# Side-chain substitutions in a minibinder against a PepSY domain-containing protein

The site considered here, on a PepSY domain-containing protein from Lichenibacterium, spans helices and strands and mixes nonpolar side chains with charges of both signs. An 89-residue helical minibinder must accommodate this chemistry while keeping its own fold. All structures and outcomes are model predictions, and experiments might show different effects on binding.

Target sequence: MTRAALILAVLASSCGAAVAQGPPDDAQPLACVRPARARELFFEKGLVPPIRALREASNLGNAEAIDIQLCWFRGELVYDVTLLGRDGPVTHRLVAAATGAPLGEHPNP

Starting binder: DEEEEKRRIRFAENFFDFFVEQWRESDGGGDEEKEERLESVFEIAVRIFPETNGDVKKFEKRMRELAKKDGFDKHTVKTVLRIFLLFLA

The two are predicted to dock like this:
Amino acid sequence: MTRAALILAVLASSCGAAVAQGPPDDAQPLACVRPARARELFFEKGLVPPIRALREASNLGNAEAIDIQLCWFRGELVYDVTLLGRDGPVTHRLVAAATGAPLGEHPNP
Amino acid sequence: DEEEEKRRIRFAENFFDFFVEQWRESDGGGDEEKEERLESVFEIAVRIFPETNGDVKKFEKRMRELAKKDGFDKHTVKTVLRIFLLFLA
Repeated sequence: MTRAALILAVLASSCGAAVAQGPPDDAQPLACVRPARARELFFEKGLVPPIRALREASNLGNAEAIDIQLCWFRGELVYDVTLLGRDGPVTHRLVAAATGAPLGEHPNP
Repeated sequence: DEEEEKRRIRFAENFFDFFVEQWRESDGGGDEEKEERLESVFEIAVRIFPETNGDVKKFEKRMRELAKKDGFDKHTVKTVLRIFLLFLA
């Protein structure tokens, strides 16, 4: 699709400027839920405590956790933890909400 | 909208003990002083939340001001705030 290619060319590579960015398919969108829905899902599915996701993501990312959301990602519920590095970069780490398993960095939603 | 706010407050009050229990299970409880501070910060959040009428920035500002006044450490306040906003904002 021309829109997707345009976004890639403009944002990722401005290349002119091929950059060391990951491929766009790793940046599949998160569909984050509103708090009321998060409450329902938390109880319905027995999700792991968000405090566990905050601590795990902060440790693995070696950065301060500054936000957390519950989101759908590839058909599964994840905690999206936003981390702030000392130099100021913002990163996202995903944690499987049902199991607590770390799923790695998400480049950007 | 007042009825929605009352429902959120009632949920927070009923959920308070659940959050404390999950904290104890997750962090290997036994630090009684830390648990008391967590409970205190959560109680403050339940009281402040309706006063801010859904304004997240105002809620966060109020929480930081009161936590500083009461001497709570920043990490504990941020933790409770993130959990509170995840479910109650």

The starting design has no reliably modelled binding mode and serves as the first running best. Substitutions always refer to the binder, as do residues not marked as the target's.

## 1. Variant L86W

L86W is predicted to bind worse than the starting design. Neither leucine nor the larger tryptophan at this helix 4 position yields a dependable pose, so contacts cannot explain the difference.

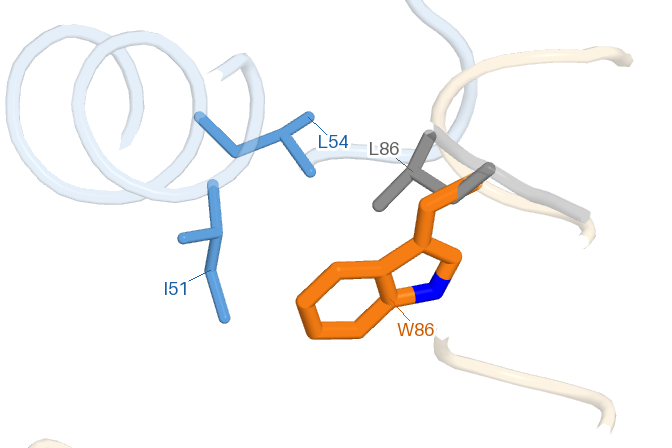
L86W superposed near target Ile51 and Leu54, with the old side chain gray, the new one orange and target residues blue. Here and below, any dashes link polar atoms that lie close in one sampled model; only those that persist from model to model count as bonds in the text.

## 2. Variant L86I/F87T

With L86I/F87T, the modelled interface deteriorates. The pair introduces β-branched side chains into helix 4 and removes an aromatic ring, but the binder's placement remains too uncertain for a structural explanation.

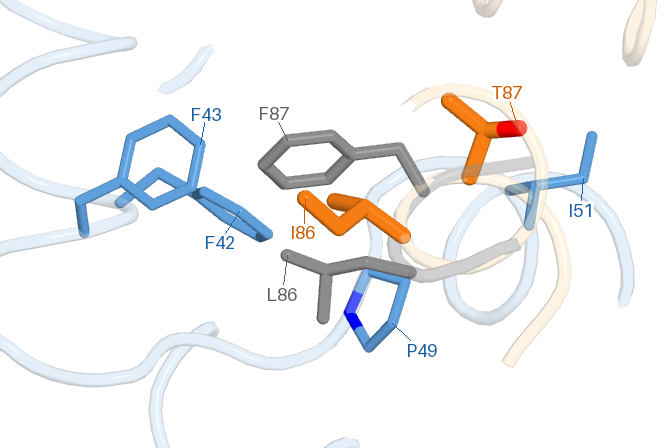
L86I/F87T superposed near target Phe42, Phe43, Pro49 and Ile51.

## 3. Variant Q22D/E35D

Q22D/E35D improves the modelled interface and becomes the running best. A defined pose emerges, in which Asp22 on helix 1 forms a salt bridge with target Arg52, while Asp35 on helix 2 has no persistent partner. The new charge pair is a plausible cause, although neither substitution is tested alone.

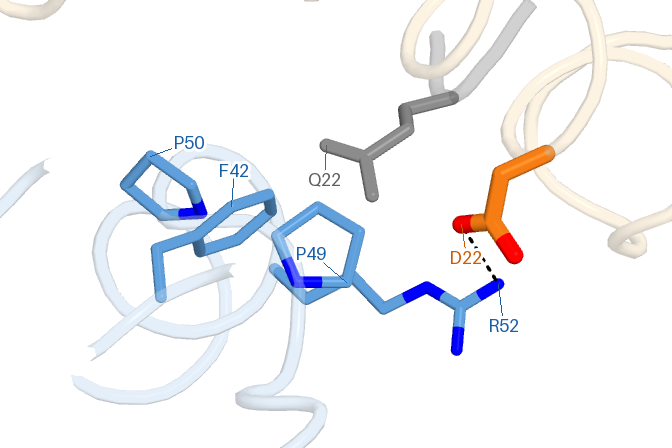
Q22D with target Phe42, Pro49, Pro50 and Arg52.

## 4. Variant E4M/K78N

E4M/K78N leaves predicted binding essentially unchanged and is not kept. Glu4 loses its salt bridge to target Arg39, and Lys78 its bridge to target Glu64. Neither replacement makes a lasting contact, though Trp23 gains one with target Ile51. Both bridges appear dispensable, perhaps because water competes well for exposed charges.

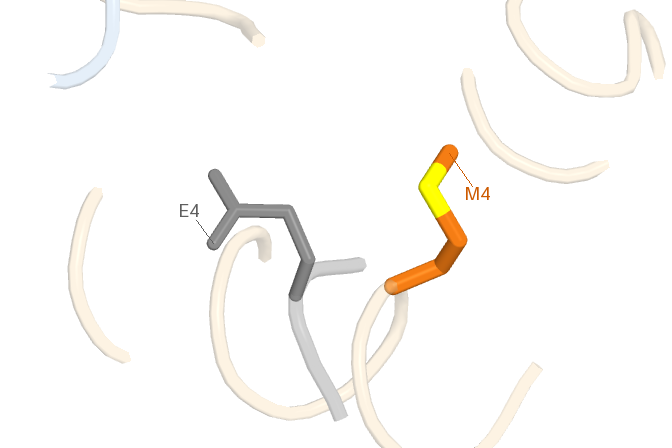
E4M superposed, with no target residue near enough to draw.

## 5. Variant L86A/F87T

L86A/F87T is predicted to bind much worse, and the pose becomes uncertain. In the running best, Leu86 rests against target Pro50, Ile68, Gln69 and Leu70, and Phe87 against target Ala38, Arg39, Phe42 and Pro50. Shrinking both probably strips helix 4 of much of its hydrophobic contact.

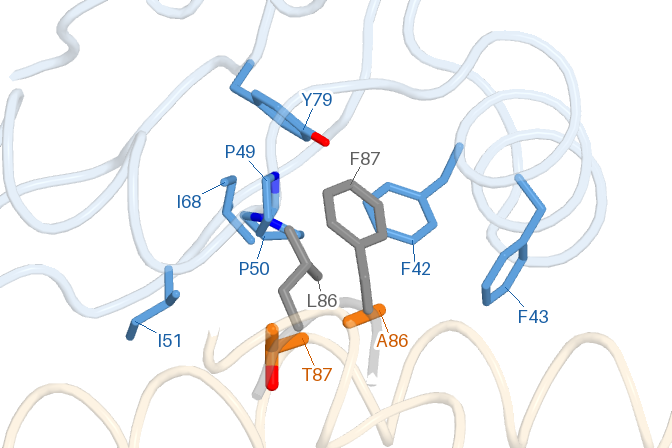
L86A/F87T with target Phe42, Phe43, Pro50, Ile68 and Tyr79.

## 6. Variant K78E/I83K

The modelled interface deteriorates sharply with K78E/I83K, leaving no reliable pose. Glu78 puts a negative charge where lysine paired with target Glu64, and Lys83 puts a positive one where isoleucine met target Pro50 and Ile51. Since variant 4 tolerates losing the Lys78 bridge, repulsion or burial of a charge is the likelier cause.

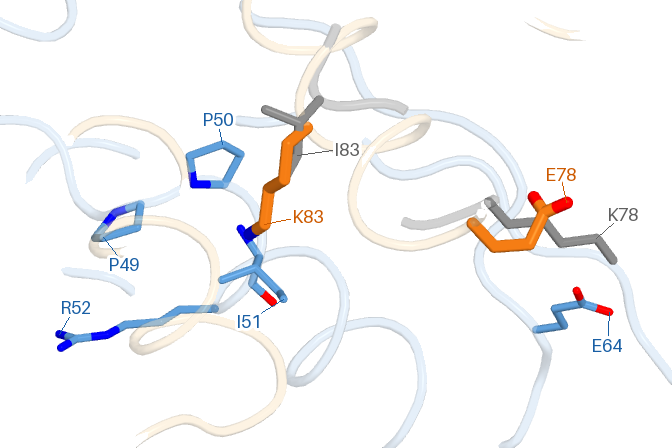
K78E/I83K superposed near target Pro50, Ile51 and Glu64.

## 7. Variant W23H

W23H alone is predicted to bind far worse. Trp23, on helix 1, lies against target Arg55, and an indole offers a broad surface to an arginine side chain. The smaller, more polar histidine gives no settled pose, suggesting that this surface matters for the contact, the binder's fold or both.

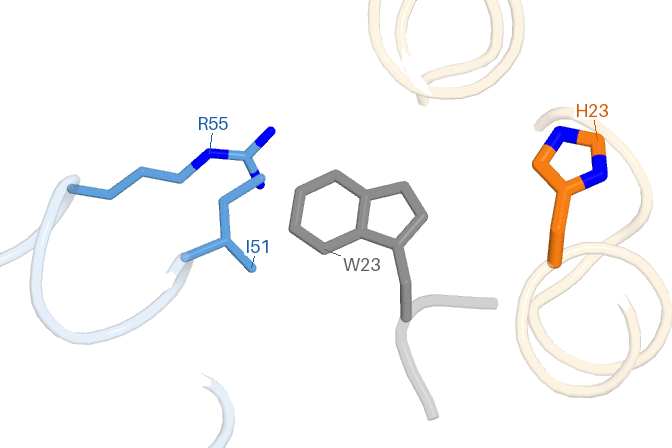
W23H superposed near target Ile51 and Arg55.

## 8. Variant F15I/E32S/A89Q

F15I/E32S/A89Q makes the modelled interface deteriorate markedly, and the binding mode is lost. Phe15 had contacted target Phe42 and Pro50, whereas Glu32 had no regular partner and the terminal Ala89 only grazed target Pro35. Position 15 is the most engaged, but the three effects cannot be separated.

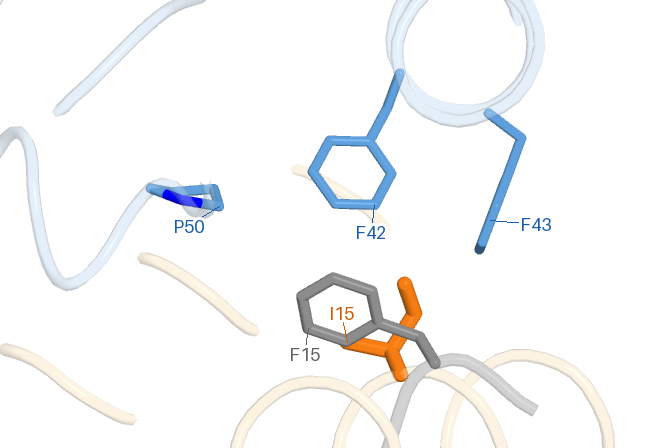
F15I with target Phe42, Phe43 and Pro50.

## 9. Variant H75N

H75N is predicted to bind better and is carried forward. Neither residue at this helix 4 position consistently touches the target. Trp23 gains contact with target Ile51, but it also does so in the neutral variant 4, so the contacts leave the improvement unexplained.

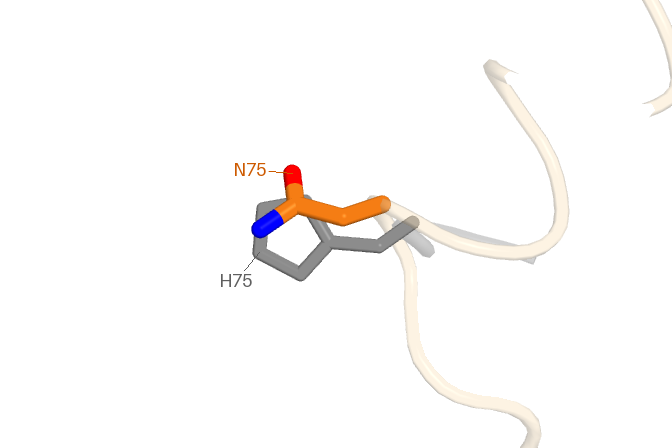
H75N, with no target residue within drawing range.

## 10. Variant F11M/F87W

With F11M/F87W, predicted binding is much worse and the pose is no longer dependable. Phe11 had met target Arg39 and Phe43, while Phe87 sat among target Ala38, Arg39, Phe42 and Pro50. Both replacements are hydrophobic, so shape may be responsible: methionine lacks the flat ring, and tryptophan may be too bulky here.

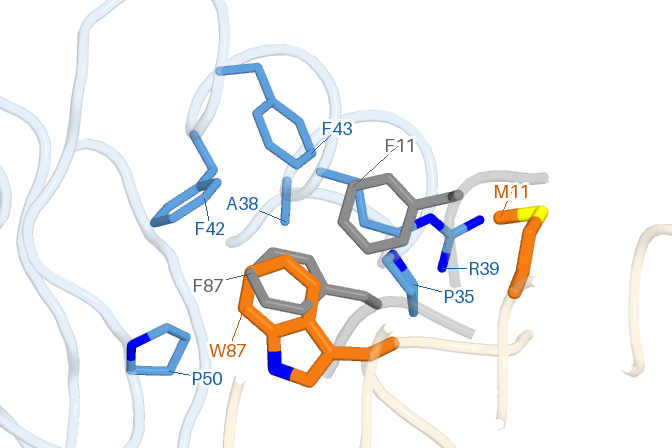
F11M/F87W with target Ala38, Arg39, Phe42, Phe43 and Pro50.

## 11. Variant R82K

The modelled interface deteriorates with R82K. Arg82, on helix 4, lies along target Ile66 and Asp67 and hydrogen-bonds to the Ile66 backbone. Lysine instead contacts target Leu54, Ala65 and Ile66 and bonds to the Ala65 backbone. The charge is conserved, so the shifted fit along this strand may account for the loss.

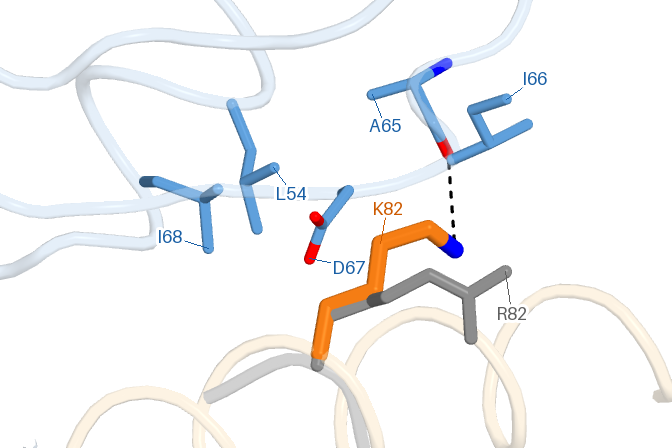
R82K with target Leu54, Ala65, Ile66 and Asp67.

## 12. Variant F15V/R82K

F15V/R82K is predicted to bind better and replaces the running best. Val15 reaches target Phe42 and Phe43, where phenylalanine now reached only Phe42, and Lys82 lies against target Asp67. Phe18 gains target Pro49, Phe19 trades target Ile51 for Phe42, and Ser26 hydrogen-bonds to target Arg55. Lys78 loses its salt bridge, and Leu86 its contact with target Pro50.

Because R82K alone is unfavorable in the same background, the gain points to F15V, perhaps through a resettling of helix 1.

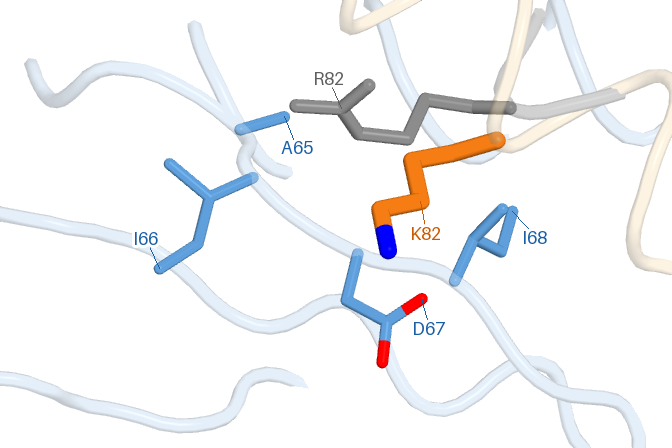
R82K with target Ala65, Ile66, Asp67 and Ile68.

## 13. Variant F18M/D27E

F18M/D27E is predicted to bind far worse, with no well-defined pose. Phe18 had covered target Phe42 and Pro49, while the loop residue Asp27 only brushed target Arg55. Aromatic rings stack well on proline, so losing the ring is the more plausible cause, though it is not isolated.

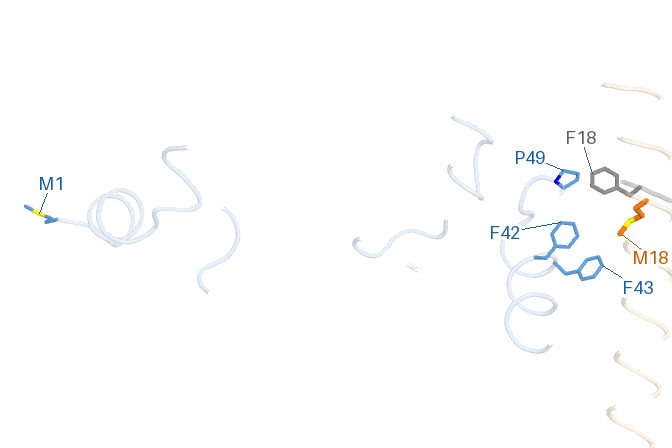
F18M with target Phe42, Phe43 and Pro49.

## 14. Variant F11Y/F42Q

The modelled interface deteriorates severely under F11Y/F42Q, and the placement becomes uncertain. Binder Phe11 had contacted target Arg39, Phe42 and Phe43, and binder Phe42, on helix 2, had contacted target Ile51. Both substitutions add polar groups at largely nonpolar contacts, where shedding water may be costly.

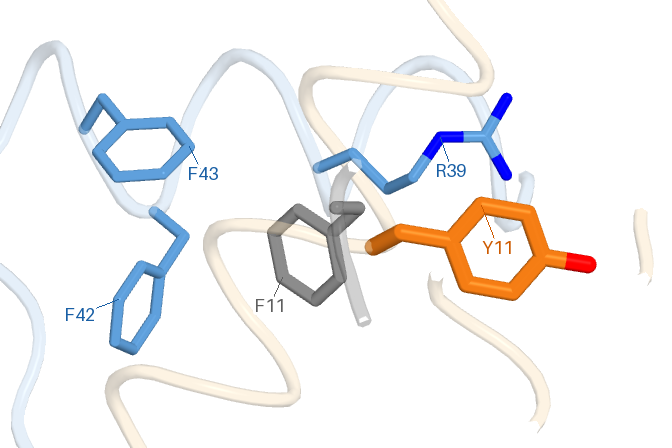
F11Y superposed near target Arg39, Phe42 and Phe43.

## 15. Variant S26Q/T79V/L86W

S26Q/T79V/L86W improves the modelled interface and is adopted. Gln26 lies against target Arg52, whereas serine hydrogen-bonded to Arg55. Val79 gives up threonine's bond to the target Ala65 backbone but extends its contacts from target Leu54 to Ile66, Asp67 and Ile68. Trp86 keeps leucine's contacts with target Ile68, Gln69 and Tyr79 and adds Pro35, Ala38 and Pro50.

Elsewhere, Lys34, Leu38 and Asn75 gain contacts, while Glu4 and Phe11 lose some. Broader nonpolar packing probably helps, although the credit cannot be divided. L86W is unfavorable in variant 1, so its effect may depend on its surroundings.

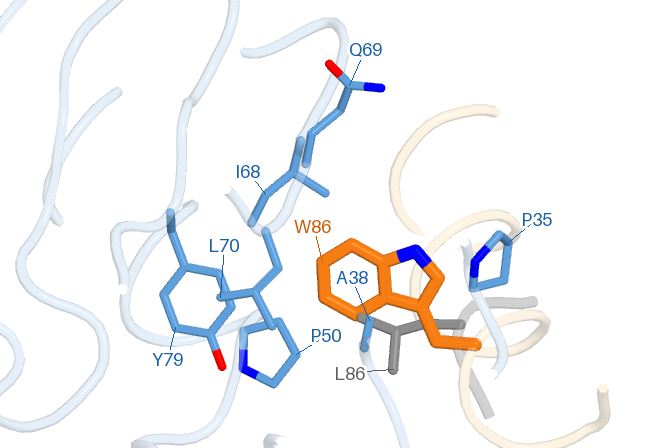
L86W superposed near target Pro35, Ala38, Pro50, Ile68, Gln69 and Tyr79.

## 16. Variant D35E/N75I

Predicted binding is much worse for D35E/N75I, which lacks a reliable pose. By now, Asp35 forms a salt bridge with target Arg55 and a hydrogen bond with target Asn59, and Asn75 touches target Ile66. The longer glutamate may misplace its carboxylate, or isoleucine may fit poorly where a small polar residue sat.

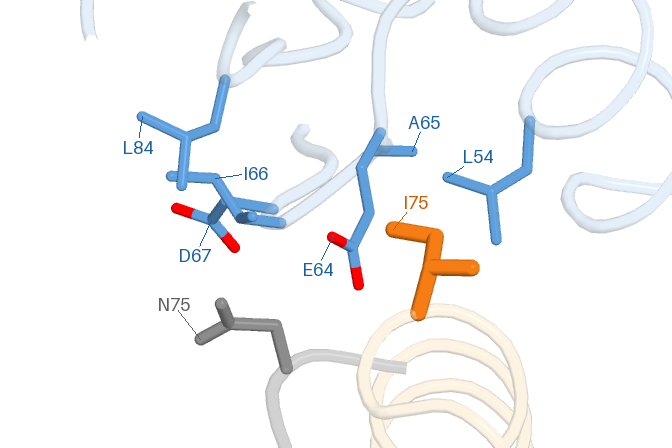
N75I superposed near target Glu64, Ala65, Ile66 and Asp67.

## 17. Variant V79E

V79E is predicted to bind far worse and leaves the pose unresolved. Valine sits against target Leu54, Ile66, Asp67 and Ile68. A carboxylate there would face nonpolar side chains and a like charge, which probably explains the loss.

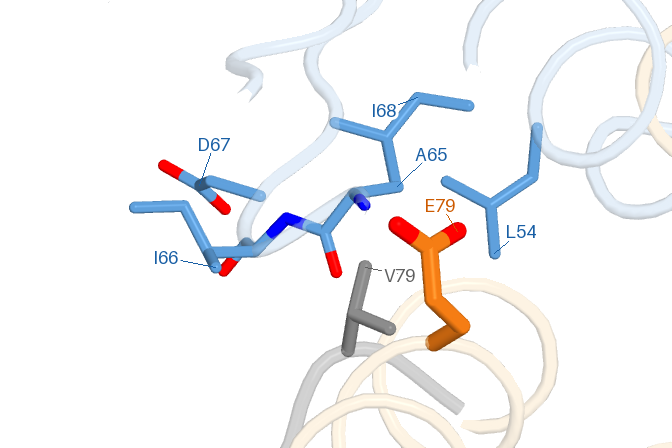
V79E superposed near target Leu54, Ile66, Asp67 and Ile68.

## 18. Variant F11L/V15A/D22E

With F11L/V15A/D22E, the modelled interface deteriorates, although the pose survives. Leu11 and Ala15 still touch target Phe43, Glu22 retains the contact with target Pro49 and the salt bridge to Arg52, and Ala89 gains target Ala36. The contacts reveal no clear cause, though the smaller side chains may pack less fully.

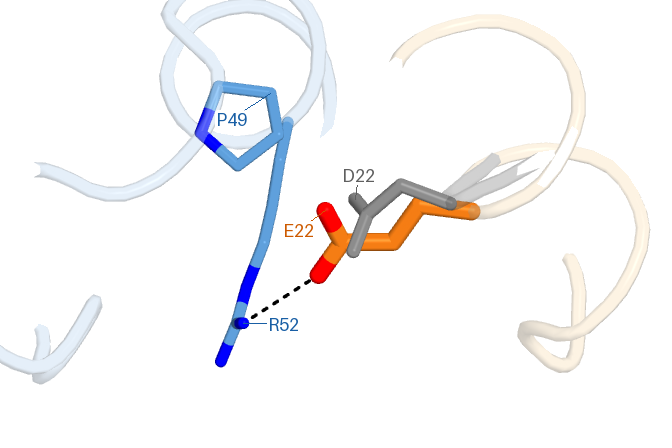
D22E with target Pro49 and Arg52.

## 19. Variant L38I/F42L/E43K

L38I/F42L/E43K, all in helix 2, is predicted to bind better and is retained. Ile38 keeps leucine's contacts with target Ile51 and Leu54 but loses Arg55. Leu42 still meets target Ile51, so that contact needs no ring. Position 43 has no stable target partner before or after. Asn75 now contacts and hydrogen-bonds to target Glu64, which may contribute, but no single substitution can be credited.

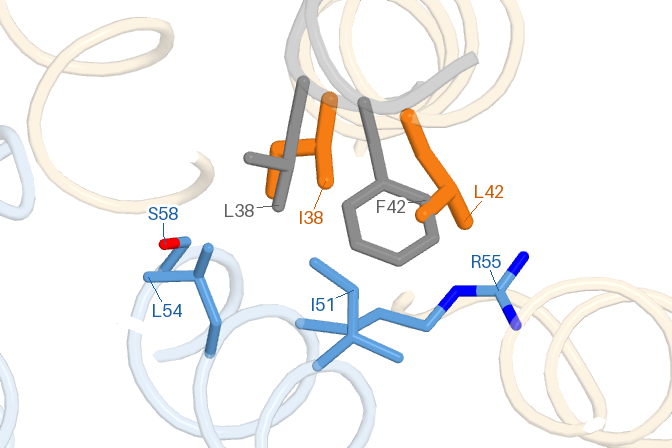
L38I/F42L with target Ile51, Leu54, Arg55 and Ser58.

## What the target wants from a binder

Variant 19 is the best design overall, with a confidently modelled interface and far better predicted binding than the start. It carries F15V/Q22D/S26Q/E35D/L38I/F42L/E43K/H75N/T79V/R82K/L86W.

Final binder: DEEEEKRRIRFAENVFDFFVEDWREQDGGGDEEKDERIESVLKIAVRIFPETNGDVKKFEKRMRELAKKDGFDKNTVKVVLKIFLWFLA

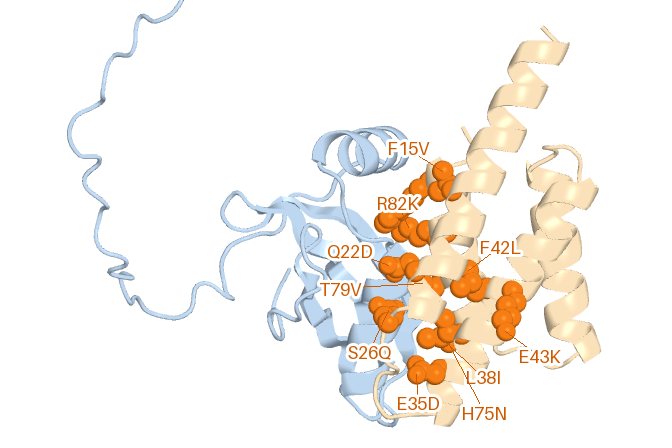
The final complex, with the target pale blue, the binder pale orange and side chains that differ from the start as orange spheres.

The predictions favor broad hydrophobic coverage. Phenylalanines at binder positions 11, 18, 19 and 87, with the smaller Val15, cover target Phe42, Phe43, Pro49 and Pro50. Aliphatic side chains at 38, 42, 79 and 83 meet target Ile51, Leu54, Ile66 and Ile68. Trp23 lies against target Ile51 and Arg55, and Trp86 spans the surface from target Pro35 to Tyr79.

Around these, the favored design places aspartates at 22 and 35 opposite target Arg52 and Arg55, Lys82 opposite target Asp67, and Asn75 beside target Glu64. Lys34 hydrogen-bonds to the target backbone at Ser58, Gly61 and Ala63. Binder Asp73 remains near the like-charged target Glu64, a possible weakness that is untested.

The predictions most directly disfavor glutamate at 79 and histidine at 23. Evidence from combined substitutions also argues against a charge at 83, added polarity at 11 and 42, losing the ring at 18, and shrinking 86 and 87 together.